# Nanobody substitutions against a Bacillaceae mRNA interferase

The target is an mRNA interferase from Bacillaceae: MNVNKGDVYLADLGKGIESEQGGIRPVVIVSNHINNCYSPTVTIVPVTGQITEAKLPTHVELGFLINQERKSVVLVEQIKTISKKRLLQFITSLDSKLIDEIDDSISIQMQLVDF

The starting nanobody, numbered sequentially along its chain, is: EVQLVESGGGLVQAGGSLRLSCAASGSISSIFSEGWYRQAPGKQRVVVASILFNGAIYYSNSVKGRFTISRDNAKNTVYLQMNSLKPEDTAVYYCWLLDNDLETYWGQGTQVTVSS

This is the structural model for those sequences.
Amino acid sequence: MNVNKGDVYLADLGKGIESEQGGIRPVVIVSNHINNCYSPTVTIVPVTGQITEAKLPTHVELGFLINQERKSVVLVEQIKTISKKRLLQFITSLDSKLIDEIDDSISIQMQLVDF
Amino acid sequence: EVQLVESGGGLVQAGGSLRLSCAASGSISSIFSEGWYRQAPGKQRVVVASILFNGAIYYSNSVKGRFTISRDNAKNTVYLQMNSLKPEDTAVYYCWLLDNDLETYWGQGTQVTVSS
């Protein structure tokens, strides 16, 4: 399975605990090209349709890009590694501006930059 | 709340056919995705087929060309037509529904057994 950074896949994240995003949901591939080519795993950030009560600087709005009837949000703070076997179906690819925004949010989450 | 009920499983000889149904009931909002998993004894569950809201369909390589997923929107039912069945297709088959609020619902599963 060939996956690229910025691709959105339907994925099975399994059962989450408390606020962890679980179940079947869209995810964005954020791992680099070398990982995506050679590793049996990928790094992803989950997408939700429900806005949490706590708004964080790591939330990236997708608007109607994935779902024409509901707004969706990427929860970058819930970045995780999953097996490629959890990827079910390709949905779409994000444009470079959204990929850059997600990258910036990863830097914020990891405190690599001041914000 | 959405409830999913699978039906159509059973015992069939290799080369045979079965049609699985997954009927959704309850307060069903717009659907983002539906699909089928299967789980053989002692193995992890694996995707079989899925369909997105826009009609895009995925099949795993192990079933491509033999299985067909389809949806009857009037009946809120998704189907899995399984042709040319092999003993390796023996598993419990589960359907799922992902609504537009990205909430996942699972069926209870239906057993498919393919004898040689």

All structures and binding changes here are computed predictions, not measurements.

## F53->T, D101->E and L102->D

In the binder's CDR2, F53 grazes target I66. In CDR3, D101 forms a salt bridge with target R70, while L102 lies against P26, V47, T48 and G49 and hydrogen-bonds to R25 through its backbone. What these substitutions produce is weaker predicted binding, so the starting design remains the baseline.

T53 has no stable contact, E101 hydrogen-bonds to target Q50, and D102 forms salt bridges with R25 and R70 but leaves P26 and V47. The new polar contacts may not repay the lost nonpolar cover.

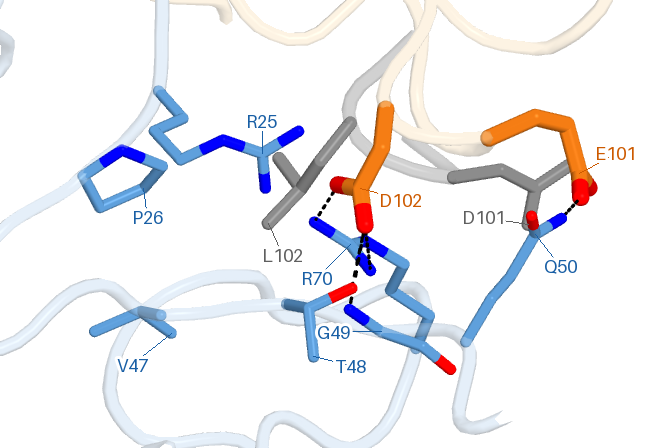
L102->D and D101->E near target R25, P26, V47, Q50 and R70, with old side chains gray, new ones orange and target residues blue. Only one of the repeated predictions is pictured each time, with dashes for its possible hydrogen bonds; a bond that most other predictions lack is treated as absent in the text.

## S33->K and I51->S

Binder S33 in CDR1 and I51 in CDR2 only brush target L10 and Q89, respectively. With this pair, predicted affinity falls sharply, and neither is kept.

The complex cannot be modelled reliably. Lysine may be too long and charged beside L10, or serine may weaken the nanobody's core, where position 51 usually points.

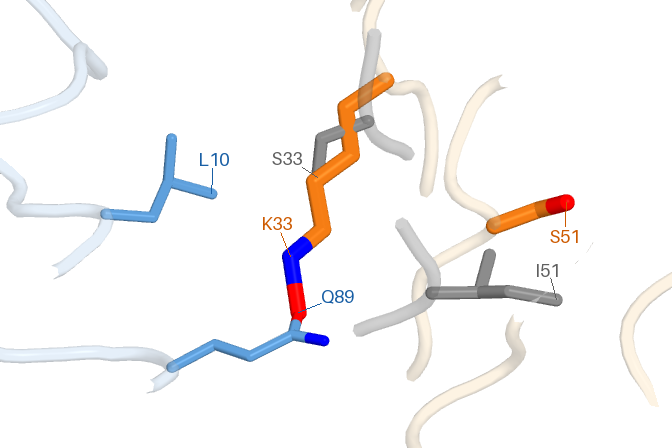
S33->K and I51->S with target L10 and Q89.

## L102->F

Binder L102 covers the target patch formed by strand residues P26, V47 and T48 and loop residue G49. For this variant, we'd expect stronger binding than the baseline's, and it becomes the new baseline.

F102 keeps that patch and also lies against R25. A broad aromatic ring probably covers this largely nonpolar surface more fully than leucine does.

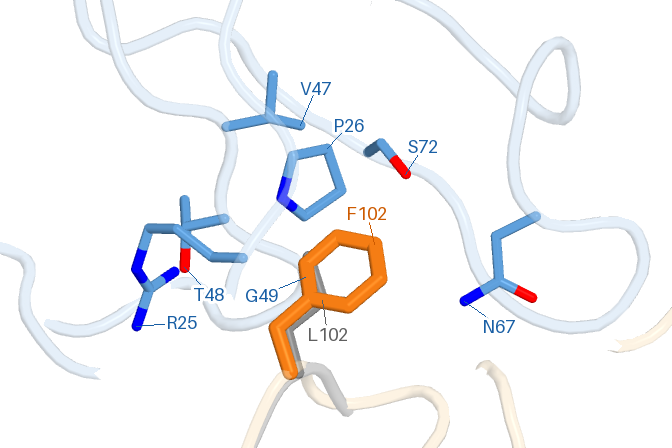
L102->F among target R25, P26, V47, T48 and G49.

## S30->Q

S30 in CDR1 hydrogen-bonds to E69 on a target loop. The substitution leaves predicted binding about the same and is not adopted.

Q30 rests against E69 without that bond, and binder N100 also loses its bond to E69. Hydrogen bonding here seems to contribute little, perhaps because water competes for it.

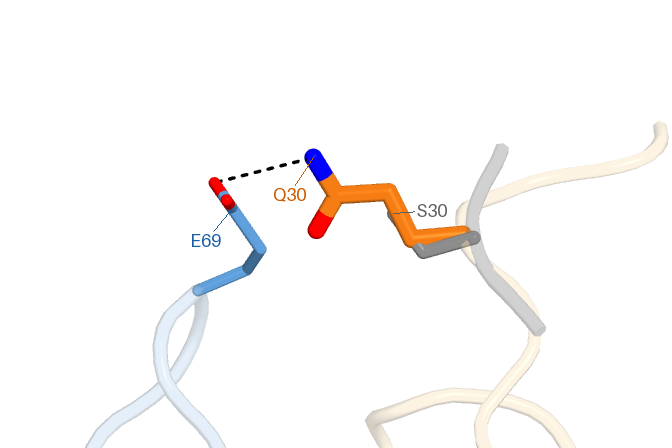
S30->Q beside target E69.

## S50->I and T104->V

Binder S50 in CDR2 hydrogen-bonds to target Q89, and T104 in CDR3 touches target I24 and bonds to its backbone. With both replaced, affinity will probably decrease, so the baseline stands.

I50 meets target L88 and V104 still touches I24, but both hydrogen bonds disappear. Binder A56 also loses its backbone bond to Q89, and L52 leaves target I91. Either hydroxyl may help align the binder with the target's strands.

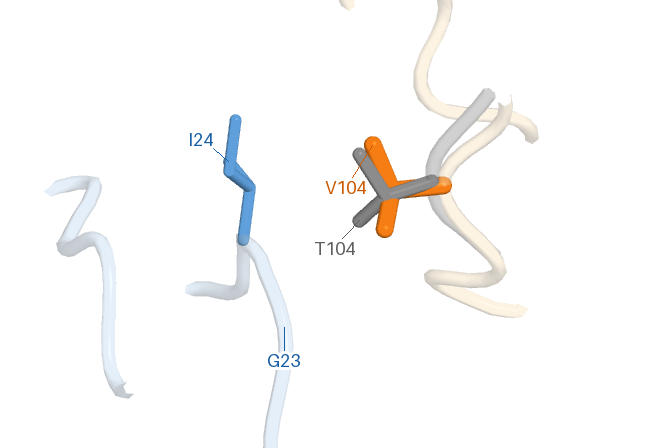
T104->V beside target G23 and I24.

## F32->Y and I57->F

F32 in CDR1 sits among target L10, P26, N67 and I91, while I57 in CDR2 skims Q89. We'd expect this variant to bind on par with the baseline, which is retained.

Y32 gives up L10 and P26 but touches target I66 and hydrogen-bonds to its backbone, plausibly an even trade. F57 stays peripheral.

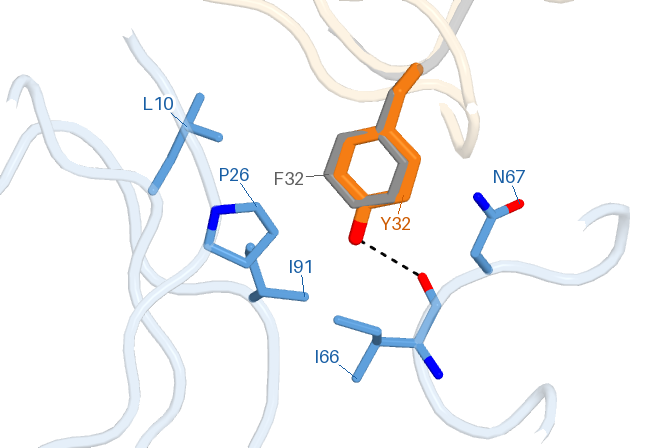
F32->Y among target L10, P26, I66, N67 and I91.

## S50->F, N100->R and F102->T

Binder S50 bonds to target Q89, N100 in CDR3 bonds to N67 and E69, and F102 covers the patch around P26. What this combination produces is far weaker predicted binding, and it is dropped.

No dependable binding geometry emerges. Losing the ring at 102 is a plausible cause, though crowding at 50 or a positive charge near target R70 could also contribute.

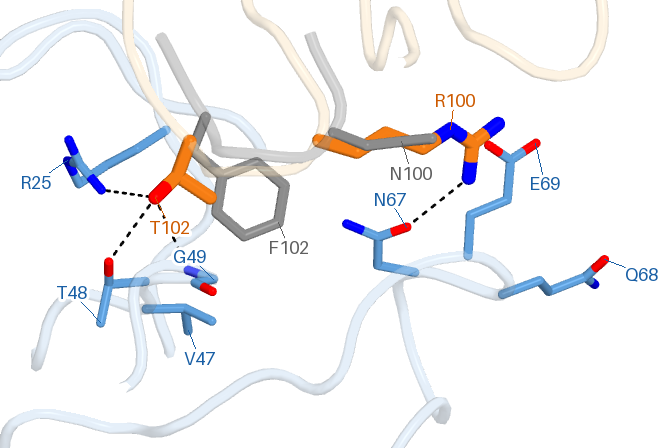
F102->T and N100->R near target R25, V47, T48, N67 and E69.

## A56->H

A56 in CDR2 hydrogen-bonds to target Q89 through its backbone. With histidine here, affinity will probably stay put, and the baseline keeps alanine.

H56 makes the same bond and adds nothing, as fits a contact that does not use the side chain.

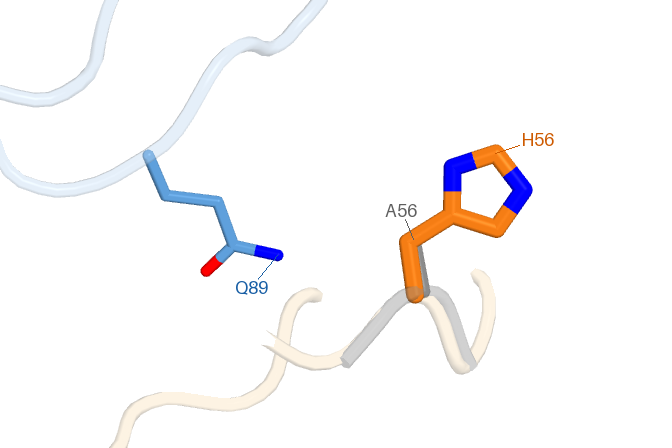
A56->H beside target Q89.

## L52->S, Y58->W and T104->I

In CDR2, L52 lies against target Q89 and I91, and Y58 against Q89; T104 bonds to the target's I24 backbone. We'd expect weaker binding than the baseline's, so none is carried forward.

S52 hydrogen-bonds to Q89 but leaves I91, W58 adds L88, and I104 touches I24 without the bond. Framework Y37 also loses target D12 and L88. These scattered losses probably outweigh the additions.

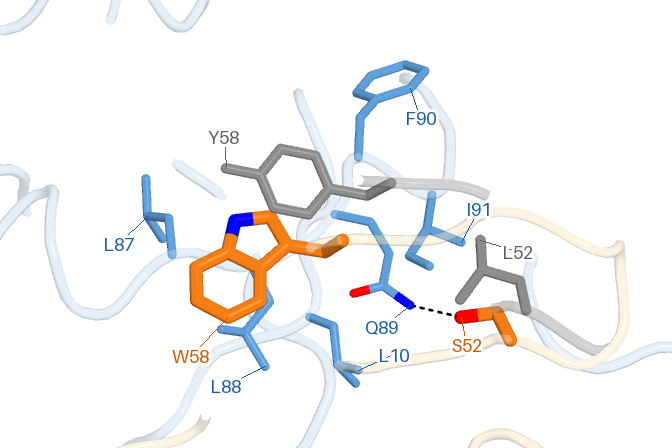
L52->S and Y58->W near target L88, Q89 and I91.

## L52->Y, F53->M and Y58->I

Binder L52 spans target Q89 and I91, F53 touches Q68 in this baseline, and Y58 touches Q89. Together these CDR2 substitutions produce much weaker predicted binding and are discarded.

Y52 bonds to Q89 but leaves I91, M53 meets E69, and I58 keeps Q89. Binder F32 loses target P26 and Y37 loses D12, suggesting that the disturbance spreads beyond CDR2.

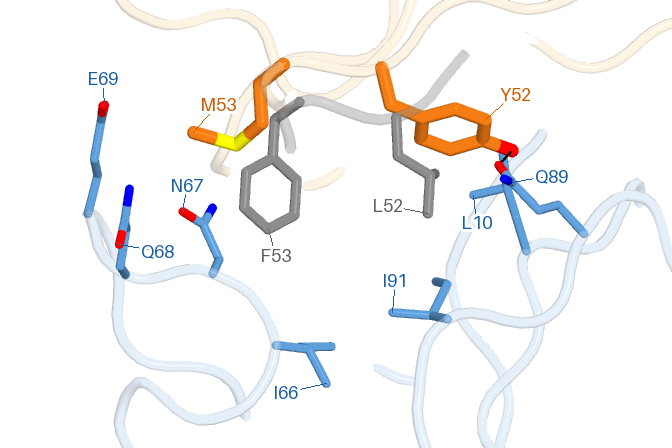
L52->Y and F53->M near target Q68, E69, Q89 and I91.

## Y58->S and D101->Y

Binder Y58 rests on target Q89, and D101 pairs with R70. With these substitutions, affinity will probably increase, and both enter the baseline.

S58 still touches Q89. Y101 replaces the salt bridge with a hydrogen bond to R70 and lies against both R70 and Q50. Tyrosine suits such long polar side chains, offering a flat face and a hydroxyl, although this step cannot separate its effect from that of S58.

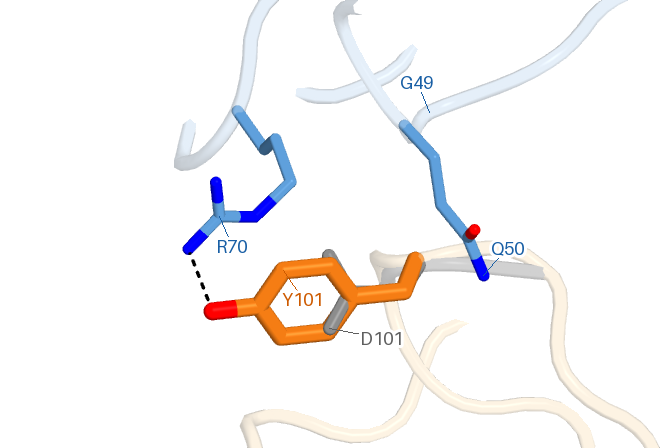
D101->Y near target G49, Q50 and R70.

## N100->E

Binder N100 touches target N67, bonds to it through the backbone, and hydrogen-bonds to E69. We'd expect the variant to roughly match the baseline, which stays as it is.

E100 keeps the backbone bond and lies against R70, while hydrogen bonds to E69 vanish from both this position and binder S30. The exchange appears to balance out.

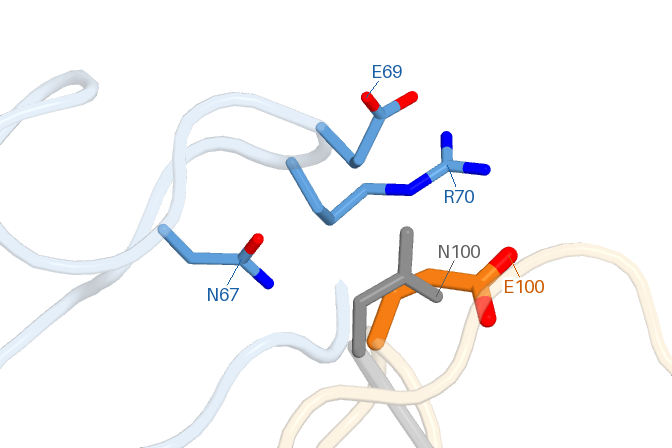
N100->E near target N67, E69 and R70.

## L98->F

L98 in CDR3 rests against target strand residue I24. What phenylalanine produces here is weaker predicted binding, so it is set aside.

F98 reaches further, to R25 and P26, but binder F32 loses target P26 and N67, and Y101 loses Q50. The larger ring probably displaces well-placed neighbours.

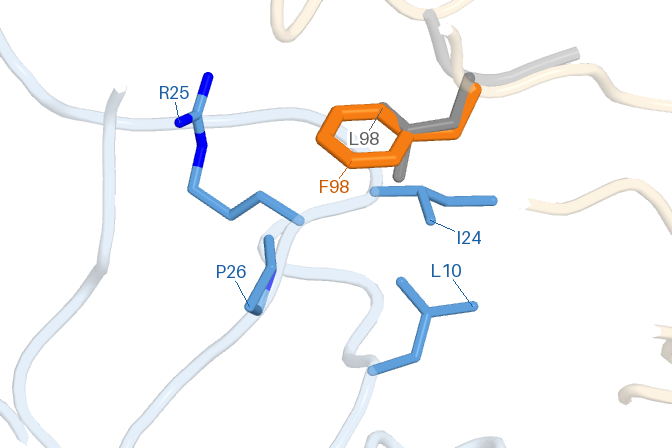
L98->F near target L10, I24, R25 and P26.

## S33->A, L98->V and N100->E

Binder S33 grazes target L10, L98 touches I24, and N100 bonds to N67 and E69. With all three replaced, affinity will probably rise, and the variant becomes the baseline.

A33 and neighbouring F32 now both sit against L10, V98 keeps I24, and E100 again holds N67 and meets R70. Since N100->E alone changes little, the gain probably involves A33, V98 or both, whose compact nonpolar side chains may let the surfaces settle closer.

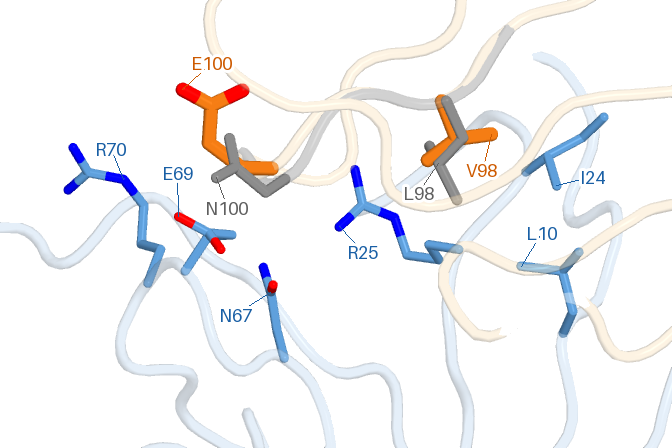
N100->E and L98->V near target I24, N67, E69 and R70.

## L52->K

Binder L52 bridges target Q89 and I91. We'd expect this variant to bind more weakly than the baseline, so leucine stays.

K52 keeps Q89 but loses I91, and a new hydrogen bond from binder S58 to the target's L88 backbone does not compensate. As with serine and tyrosine here, a polar end seems poorly suited to covering I91.

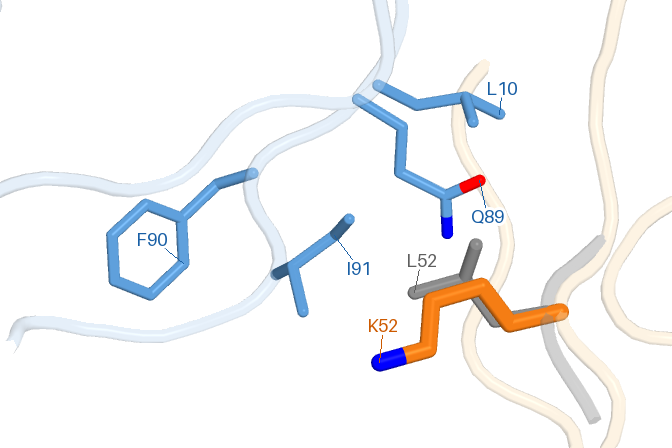
L52->K near target L10, Q89, F90 and I91.

## F32->Y, V98->K and F102->L

Binder F32 contacts target L10, P26, N67 and I91, V98 touches I24, and F102 covers the patch around P26. These substitutions produce far weaker predicted binding and are not kept.

The binder's placement becomes uncertain. Y32 is tolerated in an earlier step and L102 occurs in the starting design, so suspicion falls on K98, a charge beside nonpolar I24, though the combination may matter.

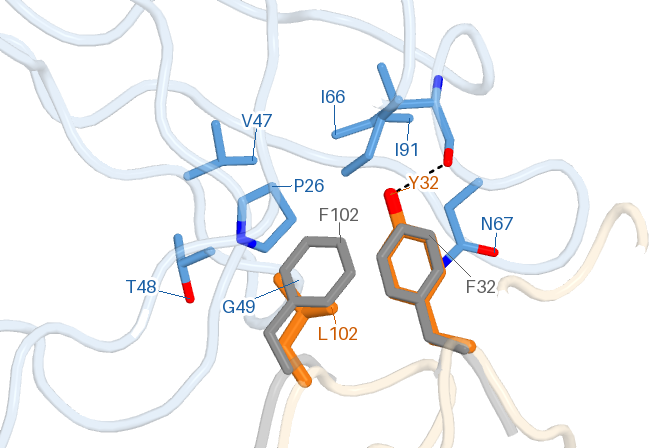
F102->L and F32->Y near target P26, V47, T48, N67 and I91.

## F32->L, A33->K and S58->D

Binder F32 and A33 share target L10, with F32 also reaching P26, N67 and I91, and S58 touches Q89. With these substitutions, affinity will probably drop steeply, so the baseline holds.

No credible complex is predicted. This also happens in the other variant carrying K33, which suggests that lysine fits badly beside L10, but it is never tested alone.

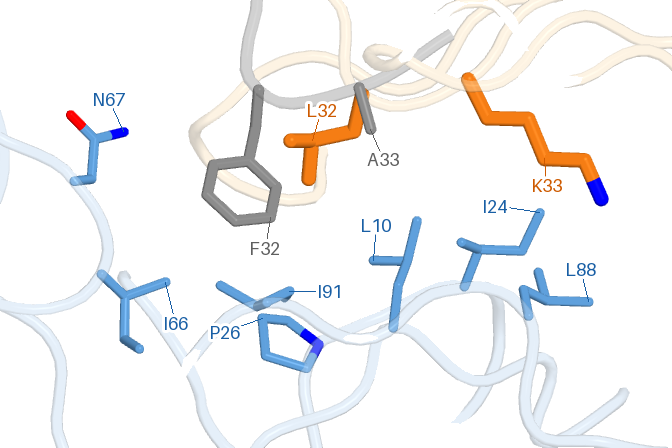
F32->L and A33->K near target L10, P26, N67 and I91.

## L52->M and F53->S

Binder L52 touches target Q89 and I91, while F53 only brushes I66. We'd expect binding comparable to the baseline's, and the pair is not adopted.

M52 preserves both contacts, and S53 has no lasting partner. Nonpolar methionine appears to do leucine's job, and the ring at 53 seems dispensable.

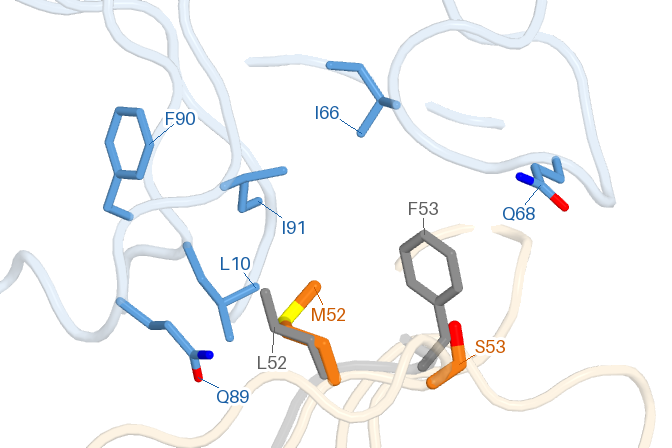
L52->M and F53->S near target I66, Q68, Q89 and I91.

## V98->L, F102->I and T104->K

In CDR3, V98 and T104 both touch target I24, with T104 bonding to its backbone. F102 covers the P26 patch, reaches N67 and makes a backbone bond to R25. What this set produces is much weaker predicted binding, leaving the baseline unchanged.

L98 keeps I24, but K104 almost leaves it, and I102 loses N67 and the R25 bond. Binder F32 loses target L10, and framework Y37 and W96 in CDR3 lose L88. A shifted CDR3 may loosen the wider interface.

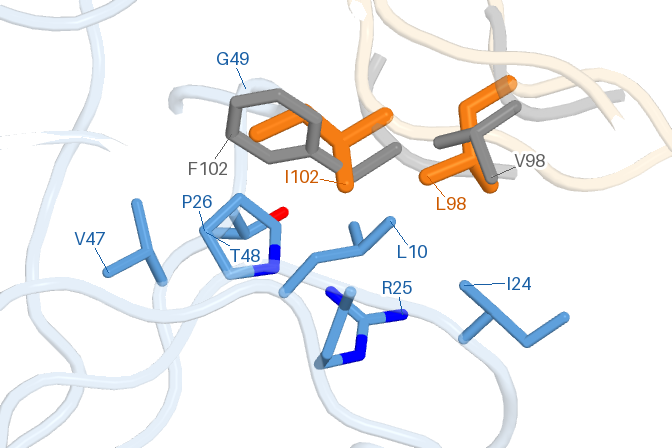
F102->I and V98->L near target I24, R25, P26, V47 and T48.

## The final design and what the target favors

The best design carries S33->A, Y58->S, L98->V, N100->E, D101->Y and L102->F. It has a confidently modelled interface and is predicted to bind far better than the starting nanobody.

Its sequence is: EVQLVESGGGLVQAGGSLRLSCAASGSISSIFAEGWYRQAPGKQRVVVASILFNGAISYSNSVKGRFTISRDNAKNTVYLQMNSLKPEDTAVYYCWLVDEYFETYWGQGTQVTVSS

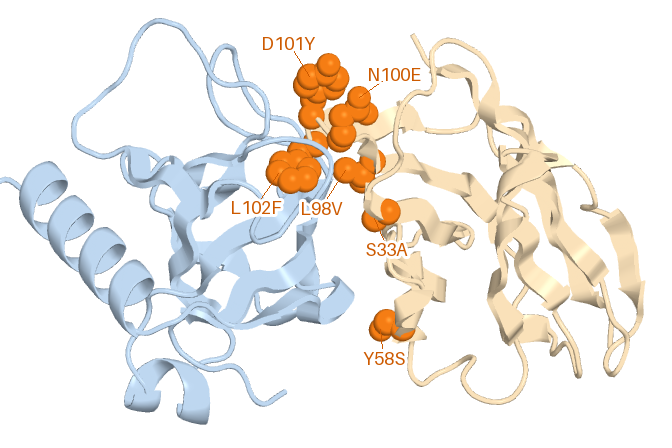
The whole final complex, with the target pale blue, the binder pale orange and side chains that differ from the start as orange spheres.

The predictions favor close nonpolar cover of the target's strands. The clearest single gain is phenylalanine at binder 102, over target R25, P26, V47, T48 and G49. Target L10 and I24 suit an aromatic ring at binder 32 alongside compact alanine at 33 and valine at 98, while I91 suits leucine or methionine at 52. On the target's loops, tyrosine at 101 fits Q50 and R70, though its gain comes jointly with serine at 58.

The favored designs also retain hydrogen bonds from binder T104 to the target's I24 backbone, from S50 and the backbone of 56 to Q89, and from Y37 to D12, with W96 and W106 covering I24. These positions are never changed alone in a way that removes their bonds or contacts, so their individual importance is inferred. Binder positions 30, 53, 56, 57 and 100 tolerate some change.

The predictions argue against phenylalanine at 98 and lysine at 52. From combined substitutions, they also caution against lysine at 33, 98 or 104, losing the hydroxyl at 50 or 104, and trading the ring at 102 for a smaller or charged side chain.